User: The target is an ASCH/PUA domain-containing protein from Eubacteriales.

Target sequence: MVHELKILPEYFLAVIEGRKKFEIRKYDRDYQLGDVLFLKEWDREYTGSAVICEITYILHGGNYGLEKGYCILSIDVKMIGCVDISSKEDKTFIKKEDFEKAWNRWGRMI

Starting binder sequence: KISMLLEVGKNIAVLMKFENGEIKSKVFFLDEDGRIIKEVDLEVTLYFDEEEDVYVVEVYDEDGKLIKRMKAKKFLVDAFLQ

In silico complex, binder last:
Amino acid sequence: MVHELKILPEYFLAVIEGRKKFEIRKYDRDYQLGDVLFLKEWDREYTGSAVICEITYILHGGNYGLEKGYCILSIDVKMIGCVDISSKEDKTFIKKEDFEKAWNRWGRMI
Amino acid sequence: KISMLLEVGKNIAVLMKFENGEIKSKVFFLDEDGRIIKEVDLEVTLYFDEEEDVYVVEVYDEDGKLIKRMKAKKFLVDAFLQ
């Protein structure tokens, strides 16, 4: 499963630099181990930068001060890229389903 | 693990991965809705443009003709190549 999420520039930078290895999110969808997070940088609009992560561990809320209904997702960065590197007028995002197909056929290794 | 750089421009997406000091790529042609209409093994080059402070991704057809040039932010590619 691929989960598309927005990420603010400060956190995006920390993730791609390897300093932030987790995400805290509302448990409003069925996150599973091995699922993909498609984190798209967003600053009032999508900037065109993104990072692709695999979920490697899930801590559900209700313990350790984490509010019930939230979760912590451990992430392993798999891909860093620009989803829209041309001009703003030519911004085209690959569809989620098509990205999954390409990822499953060519991108997923090991 | 595989590290990949996804560059998406008008009608073309390039997936790249950096393995054992080598960059491997796959080119996908897209329609106006962002759907993949075909994938091909075309020559893809990556180089740094010092004047614009960006990396440039170039895609060549089978006859060696440049068919697409895309720019990527330096910090993204630098992180990819680590």

Model: All structures and binding effects here are model predictions, so experiments might show something different.

User: After L5H and I36V, is the binder predicted to bind more or less avidly?

Model: Far more avidly, it seems. Leu5, in the binder's first strand, rests on target Ile80 and Gly81. In a shifted pose, His5 packs against Met79 and Phe93 and forms backbone hydrogen bonds with Ile80 and Cys82, as do binder Ser3 and Glu7, respectively. Loop residue 36 gives up target Ile94 and Asp98. Better strand pairing probably explains the gain, though neither substitution is tested alone. This becomes the baseline.

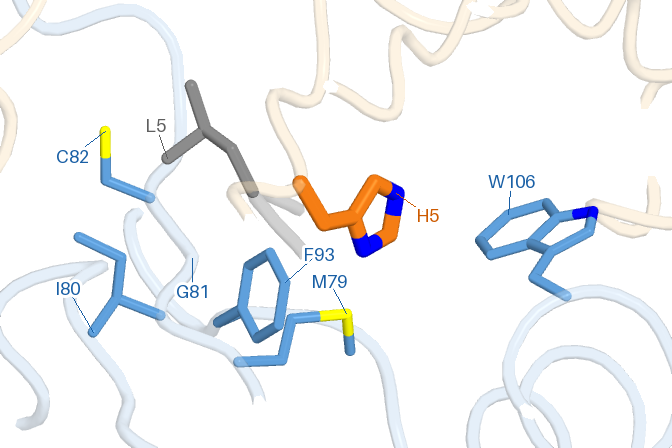
L5H beside target Met79, Ile80, Cys82 and Phe93, with the old side chain gray, the new one orange and target residues blue. Each close-up shows one of several predicted models, with close polar atoms joined by dashes; the text goes by what most predictions agree on, which may be fewer bonds.

User: Classify the predicted effect of L6Y with A72L on affinity: enhancing, neutral or detrimental?

Model: Detrimental. Both strand positions originally just graze target Cys82. Leu72 now packs against it, but Tyr6 finds no lasting contact. The pose shifts, and binder Ile2 leaves target Val77 and Ile80. The added bulk may disturb the strand's seating, so the baseline stays.

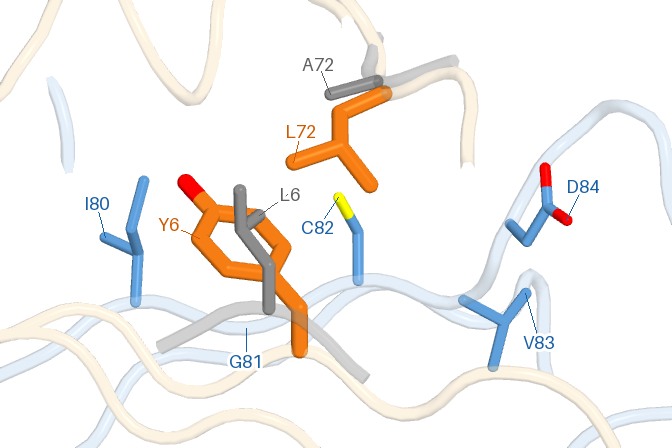
A72L and L6Y near target Ile80, Cys82 and Val83.

User: Rate S3R with K17L: helps, hurts or neutral?

Model: It hurts badly in the prediction, leaving no reliable binding arrangement. Binder Ser3 pairs with the backbone of target Lys78 and Ile80, and binder Lys17 hydrogen-bonds to the backbone of Met109. Leucine's side chain cannot make that bond, and arginine may be too large or too positive beside Lys78.

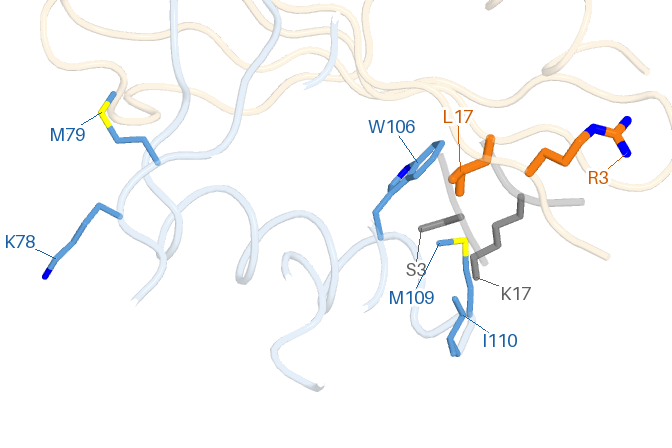
K17L and S3R with target Lys78, Trp106 and Met109.

User: I only have budget for mutants predicted to improve binding. Does M70L with F80I qualify?

Model: It doesn't; predicted binding drops sharply. Binder Leu70 lies against target Asp84 as methionine does, and the binder's new Ile80 packs on the target's Ile80, which phenylalanine only brushes. Elsewhere, binder Phe75 loses target Phe12, and binder Lys73 loses its salt bridge to Glu41. The helix may sit less well, but the local contacts don't explain so large a drop.

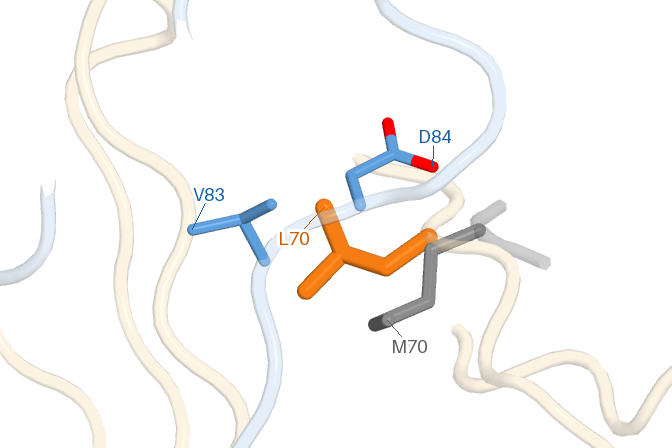
M70L next to target Val83 and Asp84.

User: With K71L and L76M, is modelled binding tighter or weaker?

Model: Much weaker, it seems. Binder Lys71 pairs backbone to backbone with target Ile85. Leu71 loses that bond while still touching Ile85 and Ser86. In the helix, Met76 keeps target Phe12 but trades Cys82 for Ile16 and Ile80. The pose shifts, and the lost pairing may outweigh the new packing.

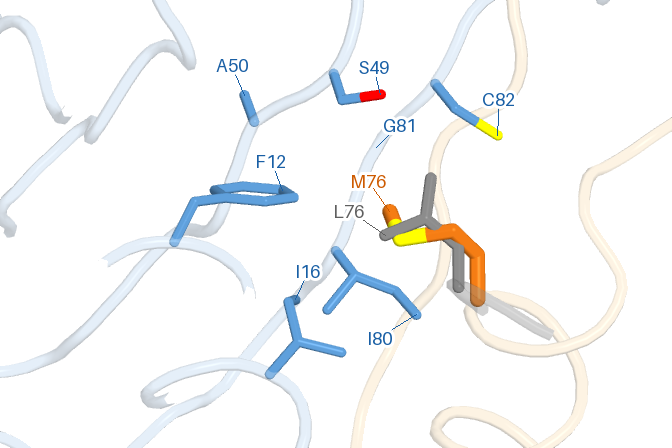
L76M among target Phe12, Ile16, Ile80 and Cys82.

User: How would you classify the predicted effect of K10E with K73R?

Model: Detrimental. Binder Lys10, in a loop, only skims target Glu89, and Glu10 puts a like charge near it. Arg73 preserves the lysine's contacts with target Glu41, Ser49 and Ile85. Repulsion is a plausible cause, although the pose also shifts and binder His5 loses target Phe93.

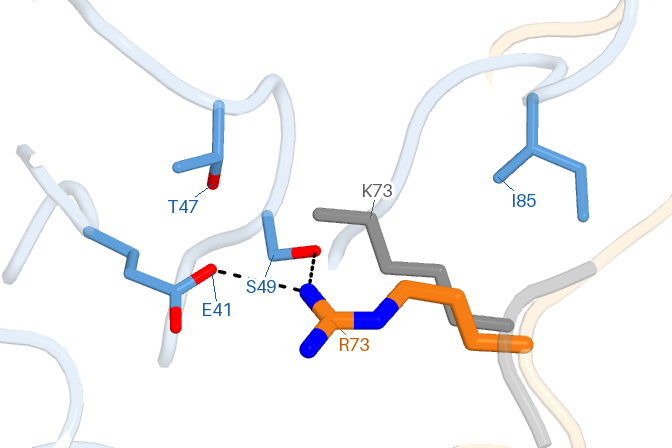
K73R with target Glu41, Ser49 and Ile85.

User: Does I2N with A79T help or hurt in the model?

Model: It hurts greatly, and no dependable pose emerges. Binder Ile2 covers target Val77, Met79 and Ile80, a hydrophobic patch that probably suits polar asparagine poorly. Binder Ala79 hardly reaches target Ile16, but a β-branched threonine could also strain its helix.

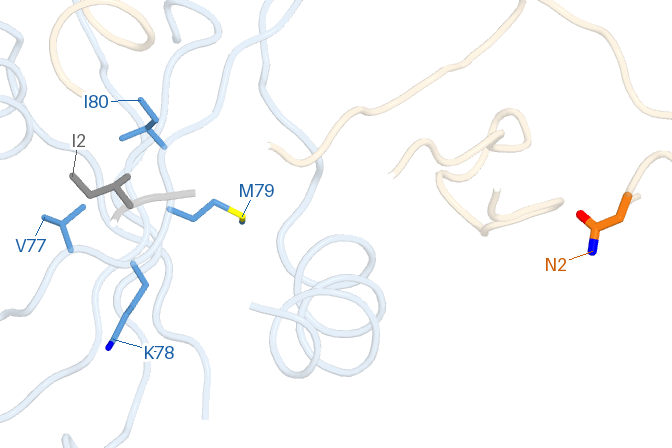
I2N, with the mutant overlaid on the earlier pose, near target Val77, Met79 and Ile80.

User: Does F75Y with L76N earn a place in my budget?

Model: It doesn't; computed binding falls steeply. On the binder's helix, Phe75 packs against target Phe12, Leu13 and Ile16, and Leu76 against Phe12 and Cys82. The mutant adopts a different pose, with both new residues merely grazing Ile16. Polar groups are probably costly to bury on this greasy surface.

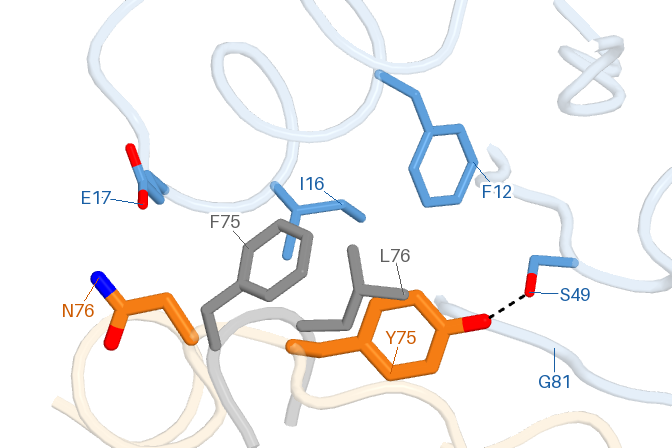
L76N and F75Y, with the old binder overlaid on the new pose, near target Phe12 and Ile16.

User: After K1R and K71H, is binding expected to be more or less avid?

Model: Far less avid, it seems. Binder Lys1 has little contact with target Lys78, and Arg1 holds on to nothing. His71 loses all of the lysine's contacts with target Asp84, Ile85 and Ser86. As the pose shifts, binder Ser3 also unpairs from Lys78 and Ile80. Loosening both ends of this target segment likely explains the loss.

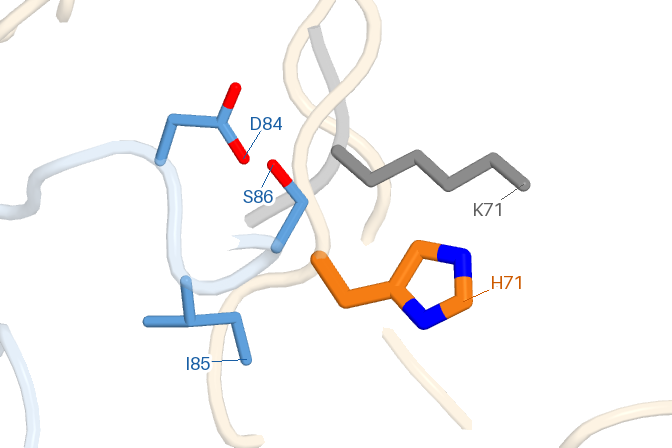
K71H beside target Asp84, Ile85 and Ser86.

User: Is V36I with K73R predicted to be enhancing, neutral or detrimental?

Model: Detrimental. Binder Val36 scarcely meets target Arg105, whereas the restored isoleucine regains Ile94 and Asp98. Arg73 keeps target Glu41 and Ile85 but loses the hydrogen bond to Ser49. In the shifted pose, binder Ile2 and Ser3 lose contacts around target Lys78, which may cost more than the loop gains.

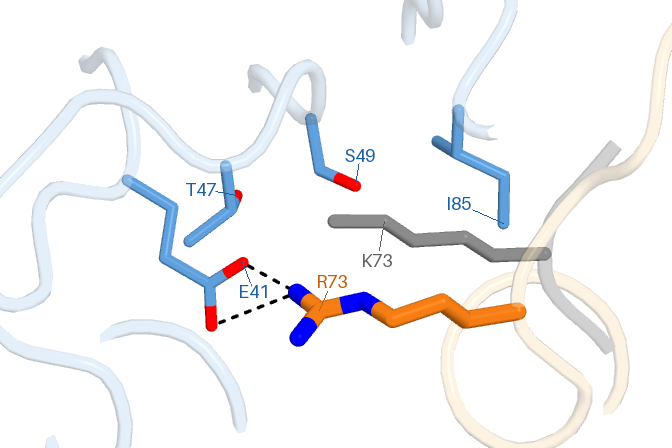
K73R near target Glu41, Thr47, Ser49 and Ile85.

User: How does M4F with L15M rate?

Model: It is predicted to hurt severely, with no trustworthy placement on the target. Binder Met4 lies on target Ile80, and Leu15, in the second strand, on Trp106. Both substitutions stay hydrophobic, so shape may be the problem, perhaps a rigid ring crowding the paired strand.

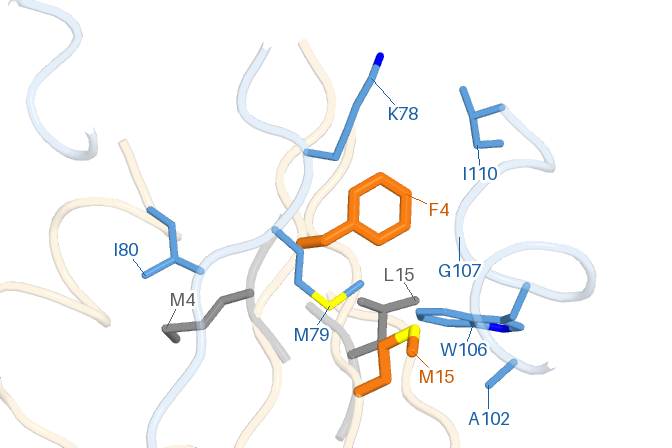
M4F and L15M with target Met79, Ile80 and Trp106.

User: Would S3G with E7K qualify for my budget?

Model: It qualifies; predicted binding rises greatly. Gly3 drops one hydrogen bond to target Lys78 but keeps the backbone pairing with Lys78 and Ile80. Lys7 retains the glutamate's pairing with Cys82 and Asp84. Its side chain leaves Phe93 and Ile94 to form a salt bridge with Asp90 and a hydrogen bond to Thr92's backbone. Binder His5 also gains target Phe38 and Ile94. The charge match is an appealing explanation, though glycine may contribute. This is the new baseline.

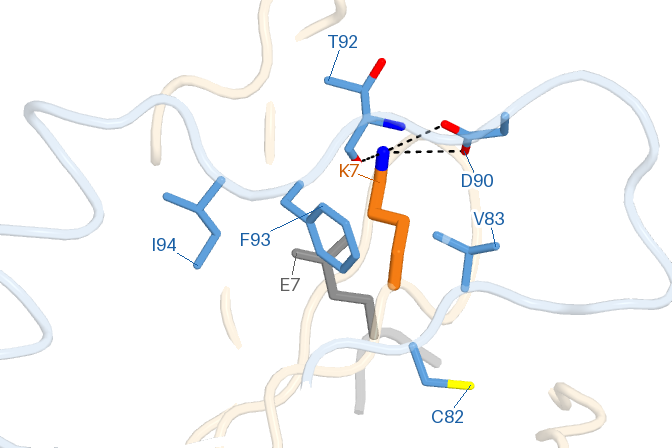
E7K among target Val83, Asp90, Thr92 and Phe93.

User: With L15I and A72M, does the binder hold on more or less avidly?

Model: Much less, it seems, as the model finds no convincing complex. In this baseline, binder Leu15 packs against target Met79, and Ala72 sits just at the edge of Cys82 and Ile85. Isoleucine's branching may fit poorly, or methionine may be too bulky, as leucine may have been at 72.

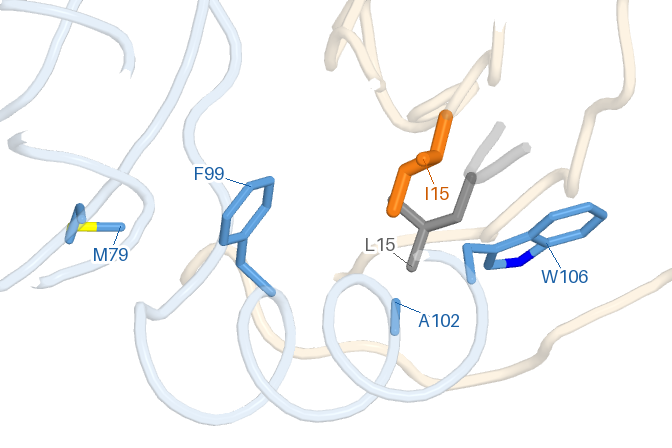
L15I near target Met79, Phe99 and Trp106.

User: Classify the expected effect of V36Y with A79D.

Model: Strongly detrimental, and the pose becomes uncertain. Binder Val36 now rests on target Asp98 and hydrogen-bonds to it through its backbone, an arrangement a large ring could disrupt. Asp79 would also put a charge near the target's hydrophobic Ile80, which alanine lightly touches.

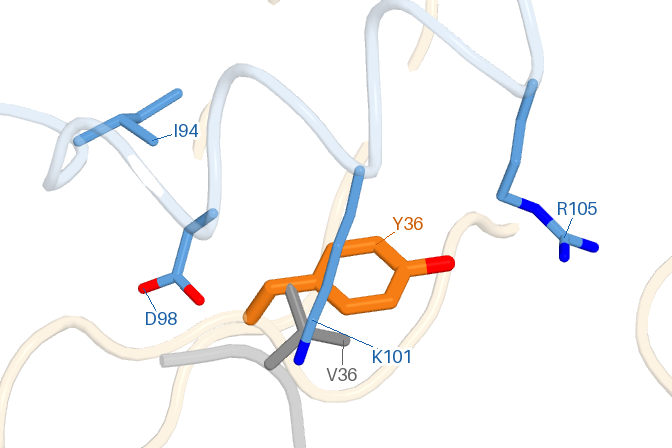
V36Y with target Ile94, Asp98 and Arg105.

User: Rate K26R with K73Y: helps, hurts or neutral?

Model: It hurts a great deal in the model, which cannot place the binder with confidence. Binder Lys26, in the third strand, lies against target Trp106, and Lys73 against Ile85. Slim, flexible lysines may fit where broader groups cannot, but these contacts don't settle the cause.

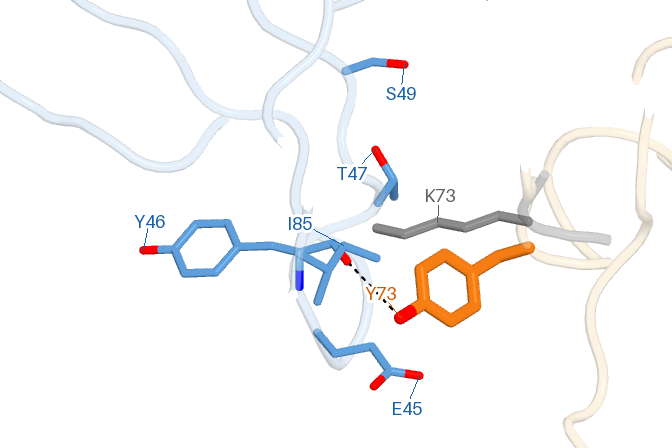
K73Y near target Tyr46, Ser49 and Ile85.

User: On predicted binding, is I2Q with K71H worth paying for?

Model: No; it goes far down, with no credible pose. Binder Ile2 packs on target Val77, Lys78 and Ile80, while Lys71 bonds through its backbone to Asp84 and Ile85. Glutamine makes a hydrophobic contact polar, and histidine may again disrupt the pairing at 71.

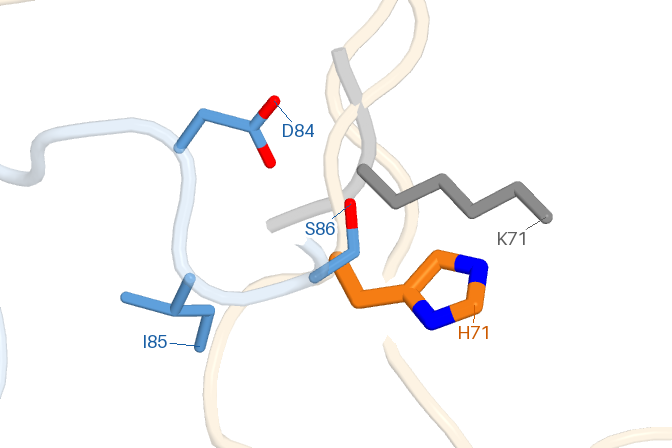
K71H alongside target Asp84, Ile85 and Ser86.

User: After H5L and R35N, is predicted binding more or less avid?

Model: Less avid, it seems. Binder Leu5 keeps the backbone pairing and packs on target Met79, Phe93 and Ile94, but loses the histidine's contacts with Phe38 and Phe99 and its hydrogen bond to Ile94's backbone. Asn35 removes a like charge near target Lys95, yet gives up arginine's packing on Lys95 and Asp98. Either loss could matter.

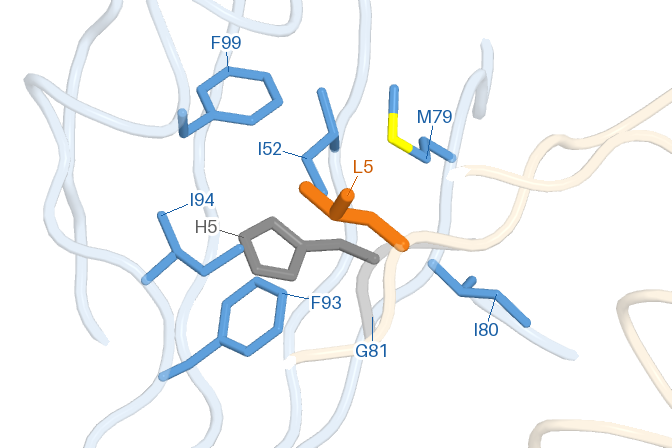
H5L among target Met79, Phe93, Ile94 and Phe99.

User: Which design comes out best, and what does this target want?

Model: The best carries S3G, L5H, E7K and I36V, and is predicted to bind far better than the start, with a confidently modelled interface.

Final sequence: KIGMHLKVGKNIAVLMKFENGEIKSKVFFLDEDGRVIKEVDLEVTLYFDEEEDVYVVEVYDEDGKLIKRMKAKKFLVDAFLQ

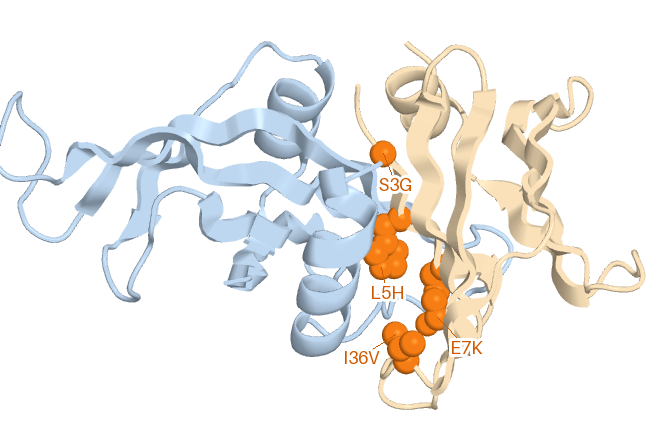
The whole final complex, with the target pale blue, the binder pale orange and side chains that differ from the start as orange spheres.

Model: The predictions favor backbone pairing along target Lys78 to Ile85, supplied by binder Gly3, His5, Lys7 and Lys71. They favor a small residue at 3, a histidine at 5 that both packs among aromatic rings and hydrogen-bonds, and a positive charge at 7 facing target Asp90.

Around that pairing, they favor hydrophobic side chains: binder Ile2 and Met4 on target Ile80, Leu15 on Met79, and Phe75 and Leu76 on the Phe12 and Ile16 surface. Binder Phe28 and Leu30 cover target Ile94, while Val36 meets Asp98.

The predictions disfavor polar residues at binder positions 2, 75, 76 and 79, extra bulk at 3, 4, 6, 36 and 72, a negative charge at 10, and replacing Lys71 or Lys73. Because every mutant pairs two substitutions, each single-position preference remains an inference.